The target is a DUF192 domain-containing protein from Oxalobacteraceae. The site considered here spans strands, loops and a short stretch of helix.

Target sequence: MRHLSIDVPDTEAGRLELMIATSSIERMRGLLGRAALGPRQGMLLPKCGMIHTFGMAYPIDVVYLDRRNRVLKVSPALAPRRMDGHWRARSVLELAAGVAQACGIRPGCALALPGGGGR

Starting nanobody (VHH) sequence: QVQLQESGGGLVQPGGSLRLSCAASGGTSSDYFLSWVRQAPGEGREWVSSIFLADGSTFYADSVKGRFTIARDNVKNTLYLLMDSLKSDDTAVYYCAKFRRLLSSVRPVHWGQGTQVTVSS

The predicted pose of the binder on its target:
């Protein structure tokens, strides 16, 4: 599990601390079985375009990113027992409910994340 | 080979009902969702409902909960979407889809061709 601190579009909101799922098991597990994320925490699932919340106990914000880390879609406060995705997404950022709005994360924003094309 | 073929779409008045069917060969593997996804003109695809094959659990988008029912006939290997209290907002092409369940993610396996539902007064 890698960790990264990033700037957010609303510079007054401060920074986000991301956990980056780097193994197949971490990408598959996501937030299942973990304590709820804090208001400045997120989880990045690389190589992911669709998720489900079956087995979750709380809602989350879900941010879909393209290969350039631009926001394609935000699903705010996605409830447990749902399926959601975006057909062009290359990665998914999971946040506590309300954090996407608080950080100014919305479609069209580019996030300062490690590039998907890093070789 | 798994094949998904939708039927049952048509023109219906607001407040009306329809039943969509999807022939879904390929057995009863426990790690899949069978799903309905719809696309209105000029819109992206919207997830509607799923059934998880392992335990028969059903899931609904908030926009259809209480009005639509997903069901499966294991003998006929057929997925149904029973749509009641139809509204003009339900006008869309409805796709049957099969997704492989991973722990928190899903992987699309197959999409059907779609069936048109039109709700018009």
């Amino acid at each position: 599990m890698r960790h990264l601190s990033i700037d957010v579009p609303d510079t007054e909101a401060g920074r986000l601390e991301l956990m980056i799922a780097t193994s197949s098991i971490e990408r598959m597990r996501g937030l299942l079985g973990r304590a709820a994320l804090g208001p400045r925490q997120g989880m990045l699932l690389p190589k992911c375009g669709m998720i489900h919340t079956f087995g979750m106990a709380y809602p989350i914000d879900v941010v879909y990113l393209d290969r350039r880390n631009r926001v394609l879609k935000v699903s705010p406060a996605l409830a447990p027992r749902r399926m959601d995705g975006h057909w062009r997404a290359r990665s998914v950022l999971e946040l506590a409910a309300g954090v996407a709005q608080a950080c100014g994360i919305r479609p069209g924003c580019a996030l300062a994340l490690p590039g998907g094309g890093g070789r | 080979q798994v094949q998904l073929q939708e039927s049952g779409g048509g023109l219906v008045q607001p407040g009306g009902s329809l039943r969509l069917s999807c022939a879904a060969s390929g057995g009863t593997s426990s790690d899949y969702f069978l799903s309905w996804v719809r696309q209105a003109p000029g819109e992206g695809r919207e997830w509607v409902s799923s059934i998880f094959l392992a335990d028969g659990s059903t899931f609904y988008a908030d926009s259809v909960k209480g009005r639509f029912t997903i069901a499966r006939d294991n003998v006929k290997n057929t997925l149904y979407l029973l749509m009641d209290s139809l509204k003009s907002d339900d006008t869309a092409v409805y796709y049957c889809a099969k997704f492989r369940r991973l722990l928190s993610s899903v992987r699309p396996v197959h999409w059907g061709q779609g069936t048109q539902v039109t709700v018009s007064s």

The site includes the target's strand residues M50, I51, H52, M83 and E94, loop residues L32, C48, F54, R81 and R82, and helical residues R27 and M28. Numbering is sequential along each chain and follows no antibody scheme. All structures are computed, and every statement about binding rests on a predicted score for the interface, not a measurement. Each step modifies the working design, the best so far. Initially this is the starting nanobody, which cannot be placed reliably on the target.

## Step 1: R101Q and L103W

The CDR3 substitutions R101Q and L103W are predicted to weaken binding. They remove a positive charge and enlarge a hydrophobic side chain, but neither design has a dependable pose, so contacts cannot explain the result.

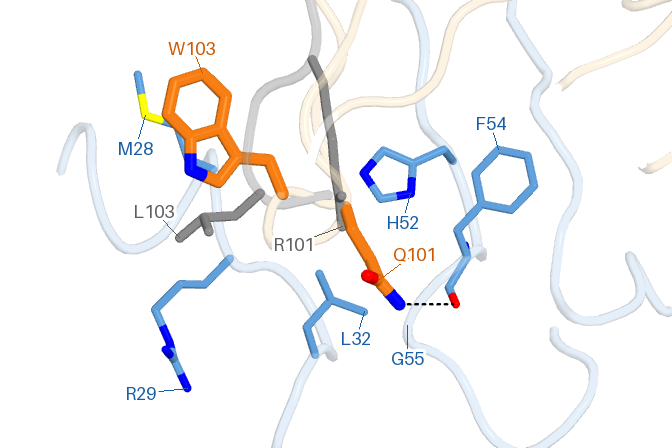
Binder substitutions L103W and R101Q (old side chains gray, new orange) with target M28, L32, H52 and F54 (blue). Here and below, any dashes link polar atoms that lie close in one sampled model; only those that persist from model to model count as bonds in the text.

## Step 2: F52L, F99M and L102E

Combining F52L in CDR2 with F99M and L102E in CDR3 is inferior by the score. Two aromatic rings give way to more flexible side chains and CDR3 gains an acid, while placement stays uncertain.

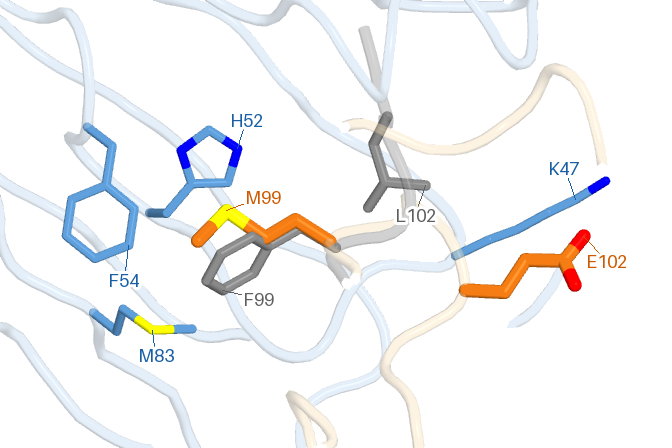
F99M and L102E with target K47, H52, F54 and M83, the old binder overlaid on the new pose.

## Step 3: F33S, S104Y and V106Q

With F33S in CDR1 and S104Y and V106Q in CDR3, the modelled interaction gets weaker. Two hydrophobic positions turn polar and a small one becomes aromatic, without yielding a credible pose.

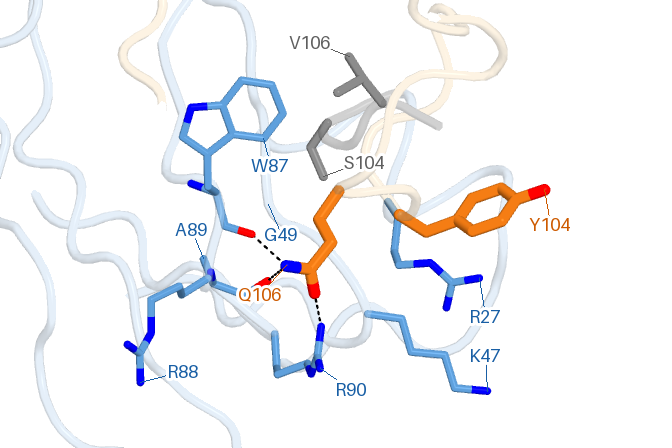
S104Y and V106Q with target R27, K47 and W87, the old binder overlaid on the new pose.

## Step 4: S104Y and V106Y

The pair S104Y and V106Y is predicted to be harmful. Adding two large aromatic side chains to CDR3 leaves the binding mode unresolved.

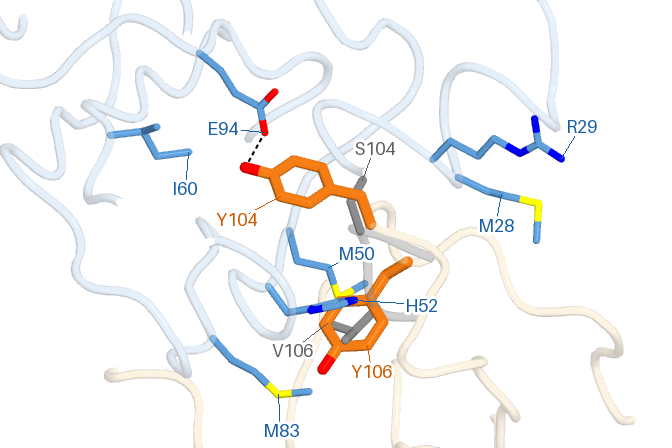
S104Y and V106Y with target M50, H52, M83 and E94.

## Step 5: F99Y, L102V and S105T

The CDR3 substitutions F99Y, L102V and S105T are inferior by the score. All are chemically conservative, and no trustworthy contacts are available to interpret them.

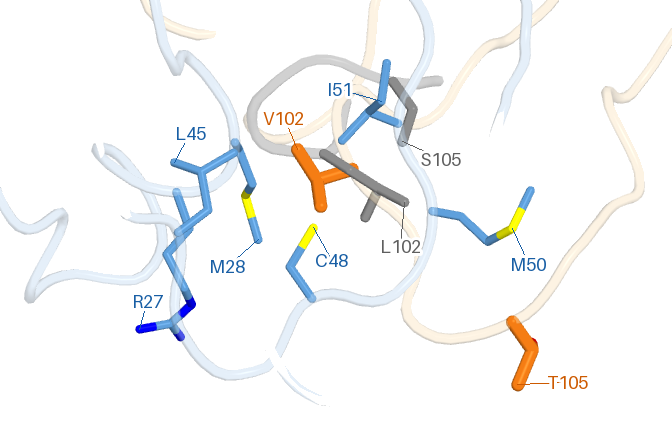
L102V and S105T with target R27, M28, C48 and M50, the old binder overlaid on the new pose.

## Step 6: F59Y, S104D and V106L

F59Y in CDR2, together with S104D and V106L in CDR3, is predicted to weaken binding. The added hydroxyl, acid and longer aliphatic chain bring no settled pose, and the starting nanobody remains the working design.

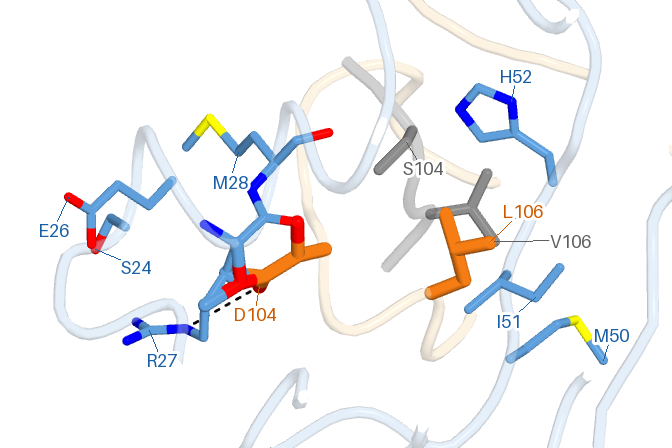
S104D and V106L with target R27, M50 and H52, the old binder overlaid on the new pose.

## Step 7: F33L, L103G and S105R

F33L in CDR1, with L103G and S105R in CDR3, is predicted to strengthen binding, and all three enter the working design. A well-defined pose now appears. Binder L33 rests against target F54, and the G103 backbone hydrogen-bonds to target H52. Binder R105 contacts target C48 and bonds to the K47 backbone, despite lying near the similarly charged R27.

Glycine may let CDR3 approach the target strand closely, since binder S104 and V106 form main-chain hydrogen bonds with target H52 and M50, respectively. The individual contributions of the three substitutions are not separated.

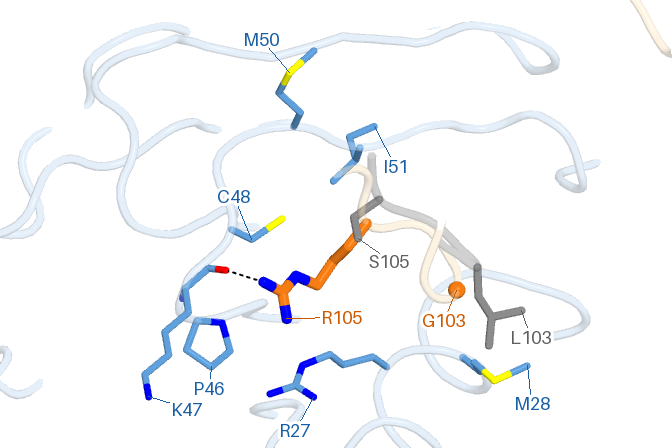
S105R and L103G with target R27, M28, K47 and C48.

## Step 8: F99L, G103I and V106Y

With F99L, G103I and V106Y in CDR3, the modelled interaction gets much weaker, and the defined pose is lost. Previously, binder F99 lay against target M50 and M83, while V106 nestled among M50, I51, H52 and M83. Tyrosine may be too large for that space, and isoleucine may restrict the backbone at 103.

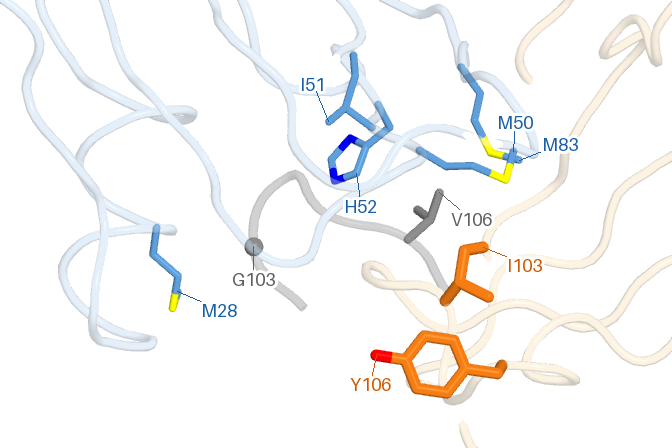
V106Y and G103I overlaid on the earlier pose, with target M50, I51, H52 and M83.

## Step 9: S50R, S104H and R105W

S50R in CDR2, with S104H and R105W in CDR3, is predicted to be very harmful. Binder S50 had only grazed target F54 and M83, S104 had paired with the H52 backbone, and R105 had bonded to K47. The variant cannot be placed reliably, perhaps because its bulkier side chains crowd the interface.

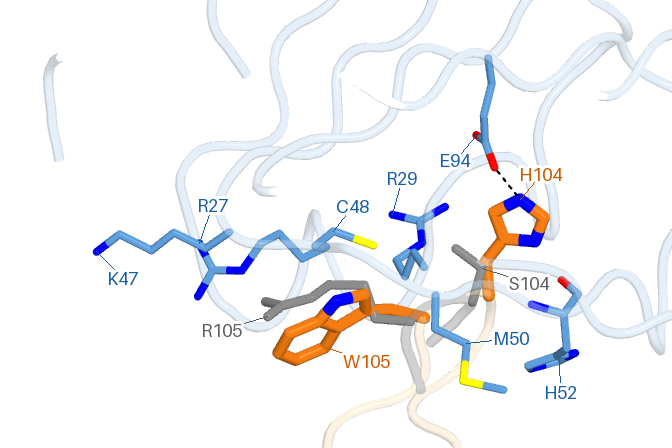
S104H and R105W with target R27, C48, H52 and E94.

## Step 10: S104L, R105P and V106S

The CDR3 set S104L, R105P and V106S is far inferior by the score and leaves no dependable pose. This segment had run along target M50 to H52. Proline could distort that pairing, while serine gives up the hydrophobic surface that valine presented to the target.

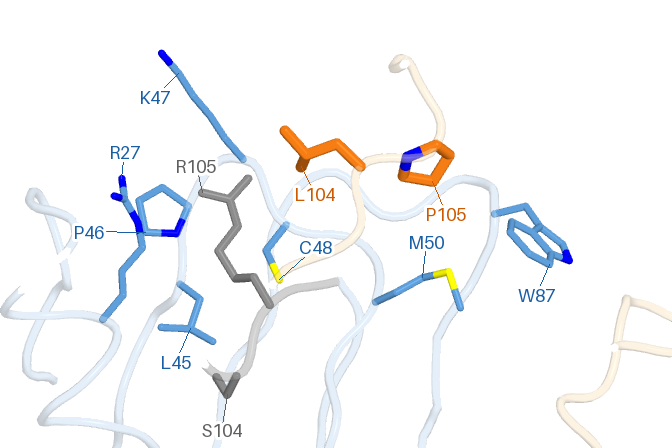
S104L and R105P overlaid on the earlier pose, with target R27, K47, C48 and M50.

## Step 11: L33R, S104K and R105Q

L33R in CDR1, with S104K and R105Q in CDR3, is predicted to weaken binding greatly, and placement becomes uncertain. Long cations replace the residues that met target F54 and H52, plausibly a poor match for a site that is partly hydrophobic and already rich in positive charge.

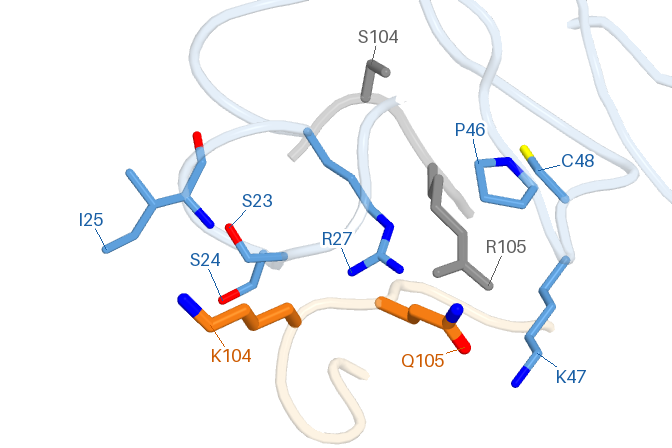
S104K and R105Q overlaid on the earlier pose, with target R27, P46, K47 and C48.

## Step 12: F59Q, G103F and R105M

With F59Q in CDR2 and G103F and R105M in CDR3, the modelled interaction weakens sharply. Binder F59 had lain against target F54 and R81. Losing that ring, or adding one where glycine approached target H52, could explain why no clear pose remains.

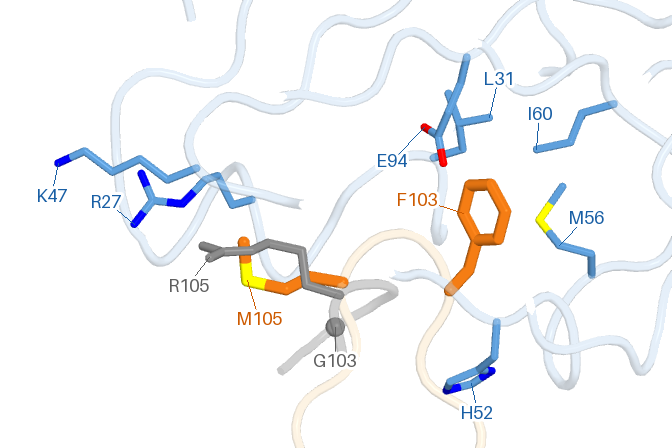
R105M and G103F with target R27, L31, K47 and H52.

## Step 13: G103S and S104P

The neighbouring CDR3 substitutions G103S and S104P are predicted to be very harmful. Both original residues bonded to target H52 through their backbones. Proline lacks an amide hydrogen and serine is less flexible than glycine, so either may account for the now uncertain placement.

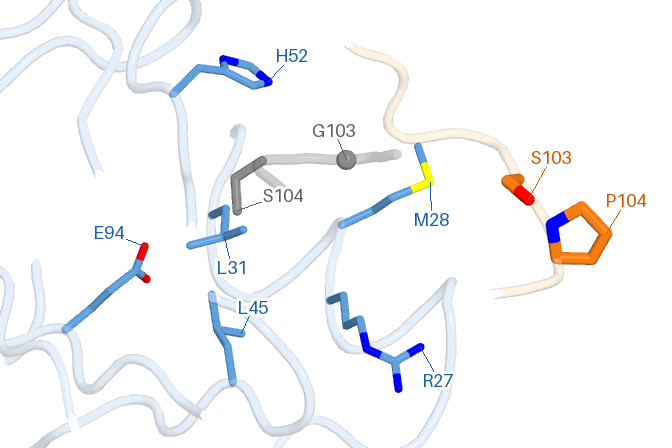
S104P and G103S overlaid on the earlier pose, with target M28, H52 and E94.

## Step 14: T58D and R105Y

T58D in CDR2 with R105Y in CDR3 is inferior by the score, and the pose is again unreliable. Binder T58 had bonded to target R81 through its backbone, so an acidic side chain need not help there. Tyrosine may also fit less well than arginine beside target K47 and C48.

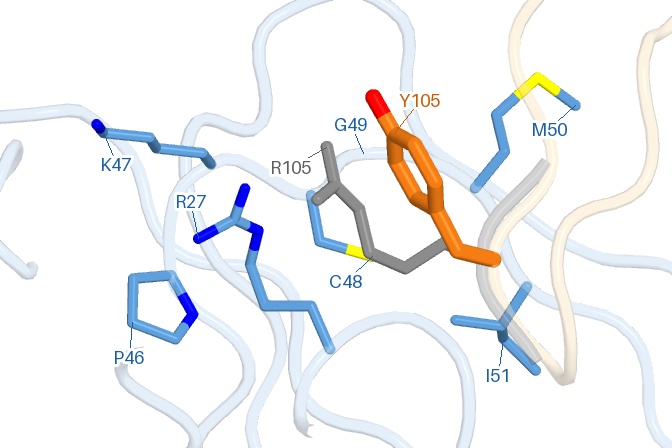
R105Y with target R27, K47, C48 and M50.

## Step 15: L102E and P108V

L102E and P108V in CDR3 are predicted to strengthen binding greatly, and both are carried forward. The contacts explain little of this. Binder position 102 has no persistent target contact before or after, and V108 merely brushes target M50, where proline had no steady contact. Releasing proline's backbone constraint or complementing the site's positive charge are possible reasons.

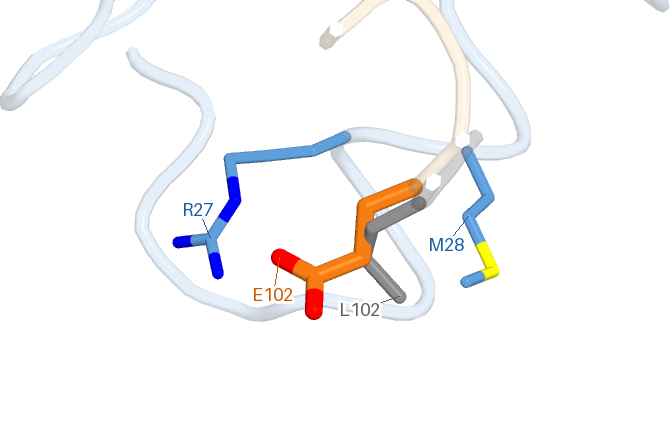
L102E with target R27 and M28.

## Step 16: F52L, F99M and S104T

F52L in CDR2, with F99M and S104T in CDR3, is predicted to be helpful, and all three join the working design. Binder T104 keeps the backbone pairing with target H52, adding contact with L32 and a hydrogen bond to E94, a combination suited to threonine's methyl and hydroxyl groups. Binder M99 preserves the contacts with target M50 and M83, and G103 gains a main-chain bond to target M28.

Target F54 now meets binder L52, W47 and S50 but loses L33. F52L and F99M also appeared in the inferior variant of step 2, so their value may depend on context, or the gain may come from S104T.

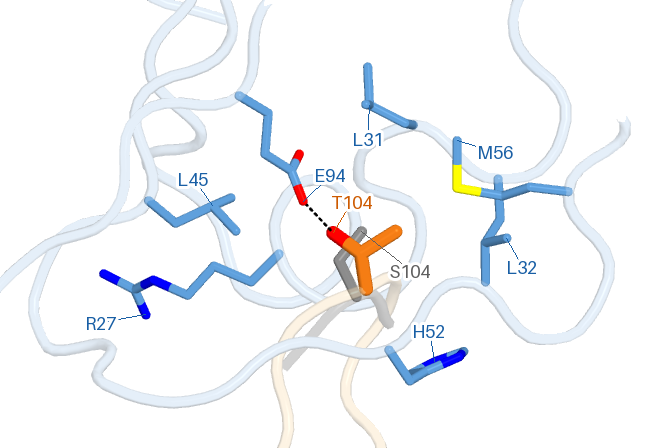
S104T with target L32, H52 and E94.

## Step 17: F59I, M99I and G103R

F59I in CDR2, with M99I and G103R in CDR3, is far inferior by the score, and the pose becomes unresolved. The binder's G103 backbone had bonded to target R27, M28 and H52, an arrangement arginine may crowd. The branched isoleucines may also fail to reproduce the packing against target F54 and R81, or M50 and M83.

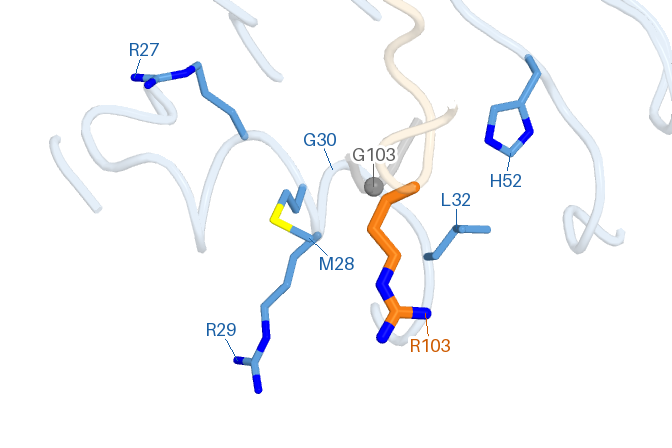
G103R with target R27, M28, R29 and H52.

## Step 18: R101G, R105L and V108G

With R101G, R105L and V108G in CDR3, the modelled interaction gets much weaker, although a pose persists. Binder position 101 nearly loses touch with target H52, 108 leaves M50, and V106 no longer reaches M83. Binder L105 contacts target R27 and C48 without the charge conflict, and L33 regains F54, but lost packing and a looser loop probably outweigh these gains.

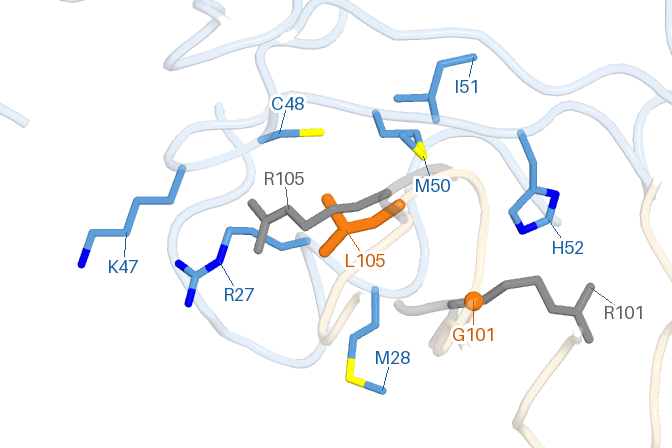
R105L and R101G with target R27, C48, M50 and H52.

## Step 19: G103L and R105E

G103L and R105E in CDR3 are predicted to weaken binding greatly. Several new contacts look attractive: binder E105 forms a salt bridge with target R27, L103 touches R27, M28, L31 and L32, and binder E102 bonds to target S24. However, position 103 keeps only its H52 hydrogen bond, losing those to R27 and M28, and binder T104 loses target L32. The close backbone fit may matter more than the added side-chain contacts.

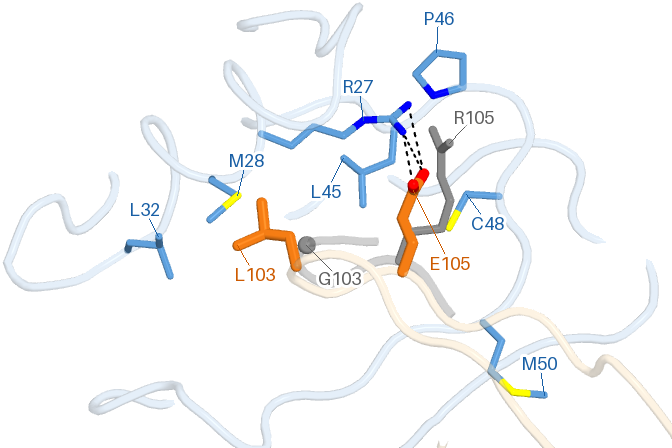
R105E and G103L with target R27, M28, L32 and C48.

## The resulting interface

The best design overall is that of step 16, which is far superior to the start by the score and has a confidently predicted interface. It carries F33L, F52L, F99M, L102E, L103G, S104T, S105R and P108V.

Final sequence: QVQLQESGGGLVQPGGSLRLSCAASGGTSSDYLLSWVRQAPGEGREWVSSILLADGSTFYADSVKGRFTIARDNVKNTLYLLMDSLKSDDTAVYYCAKMRREGTRVRVVHWGQGTQVTVSS

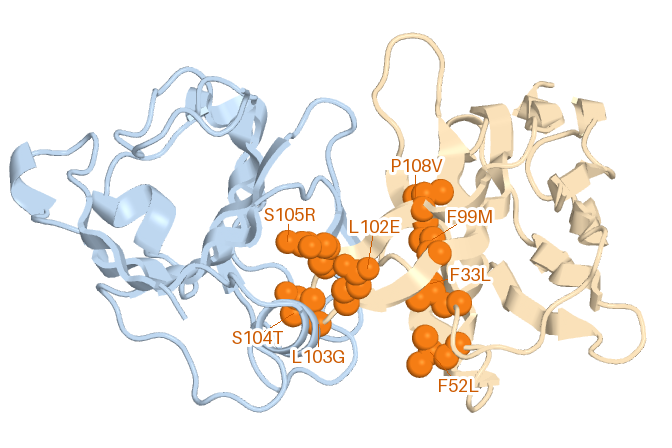
The final complex, with the target pale blue, the binder pale orange and side chains differing from the start as orange spheres.

The predictions favor a CDR3 whose backbone pairs with the target strand at M50 and H52. This fit appears to call for glycine at binder position 103, a small hydroxyl-bearing residue at 104, with threonine reaching target L32 and E94, and a compact valine at 106. Hydrophobic binder residues M99 and V108 cover target M50, while R101 lies against H52. Binder R105 sits by target C48 and R27, and every variant replacing it was inferior, though none changed it alone.

A second patch surrounds target F54 with binder W47, L52 and F59 and the small S50. Beside it, the binder's T58 backbone bonds to target R81, and framework D62 forms a salt bridge with target R82. Although substitutions were only tested in groups, the predictions argue against side chains at 103, bulk or charge at 104, proline within the paired segment, and glycine at 101 and 108. They also disfavor gaining side-chain contacts at the cost of backbone hydrogen bonds.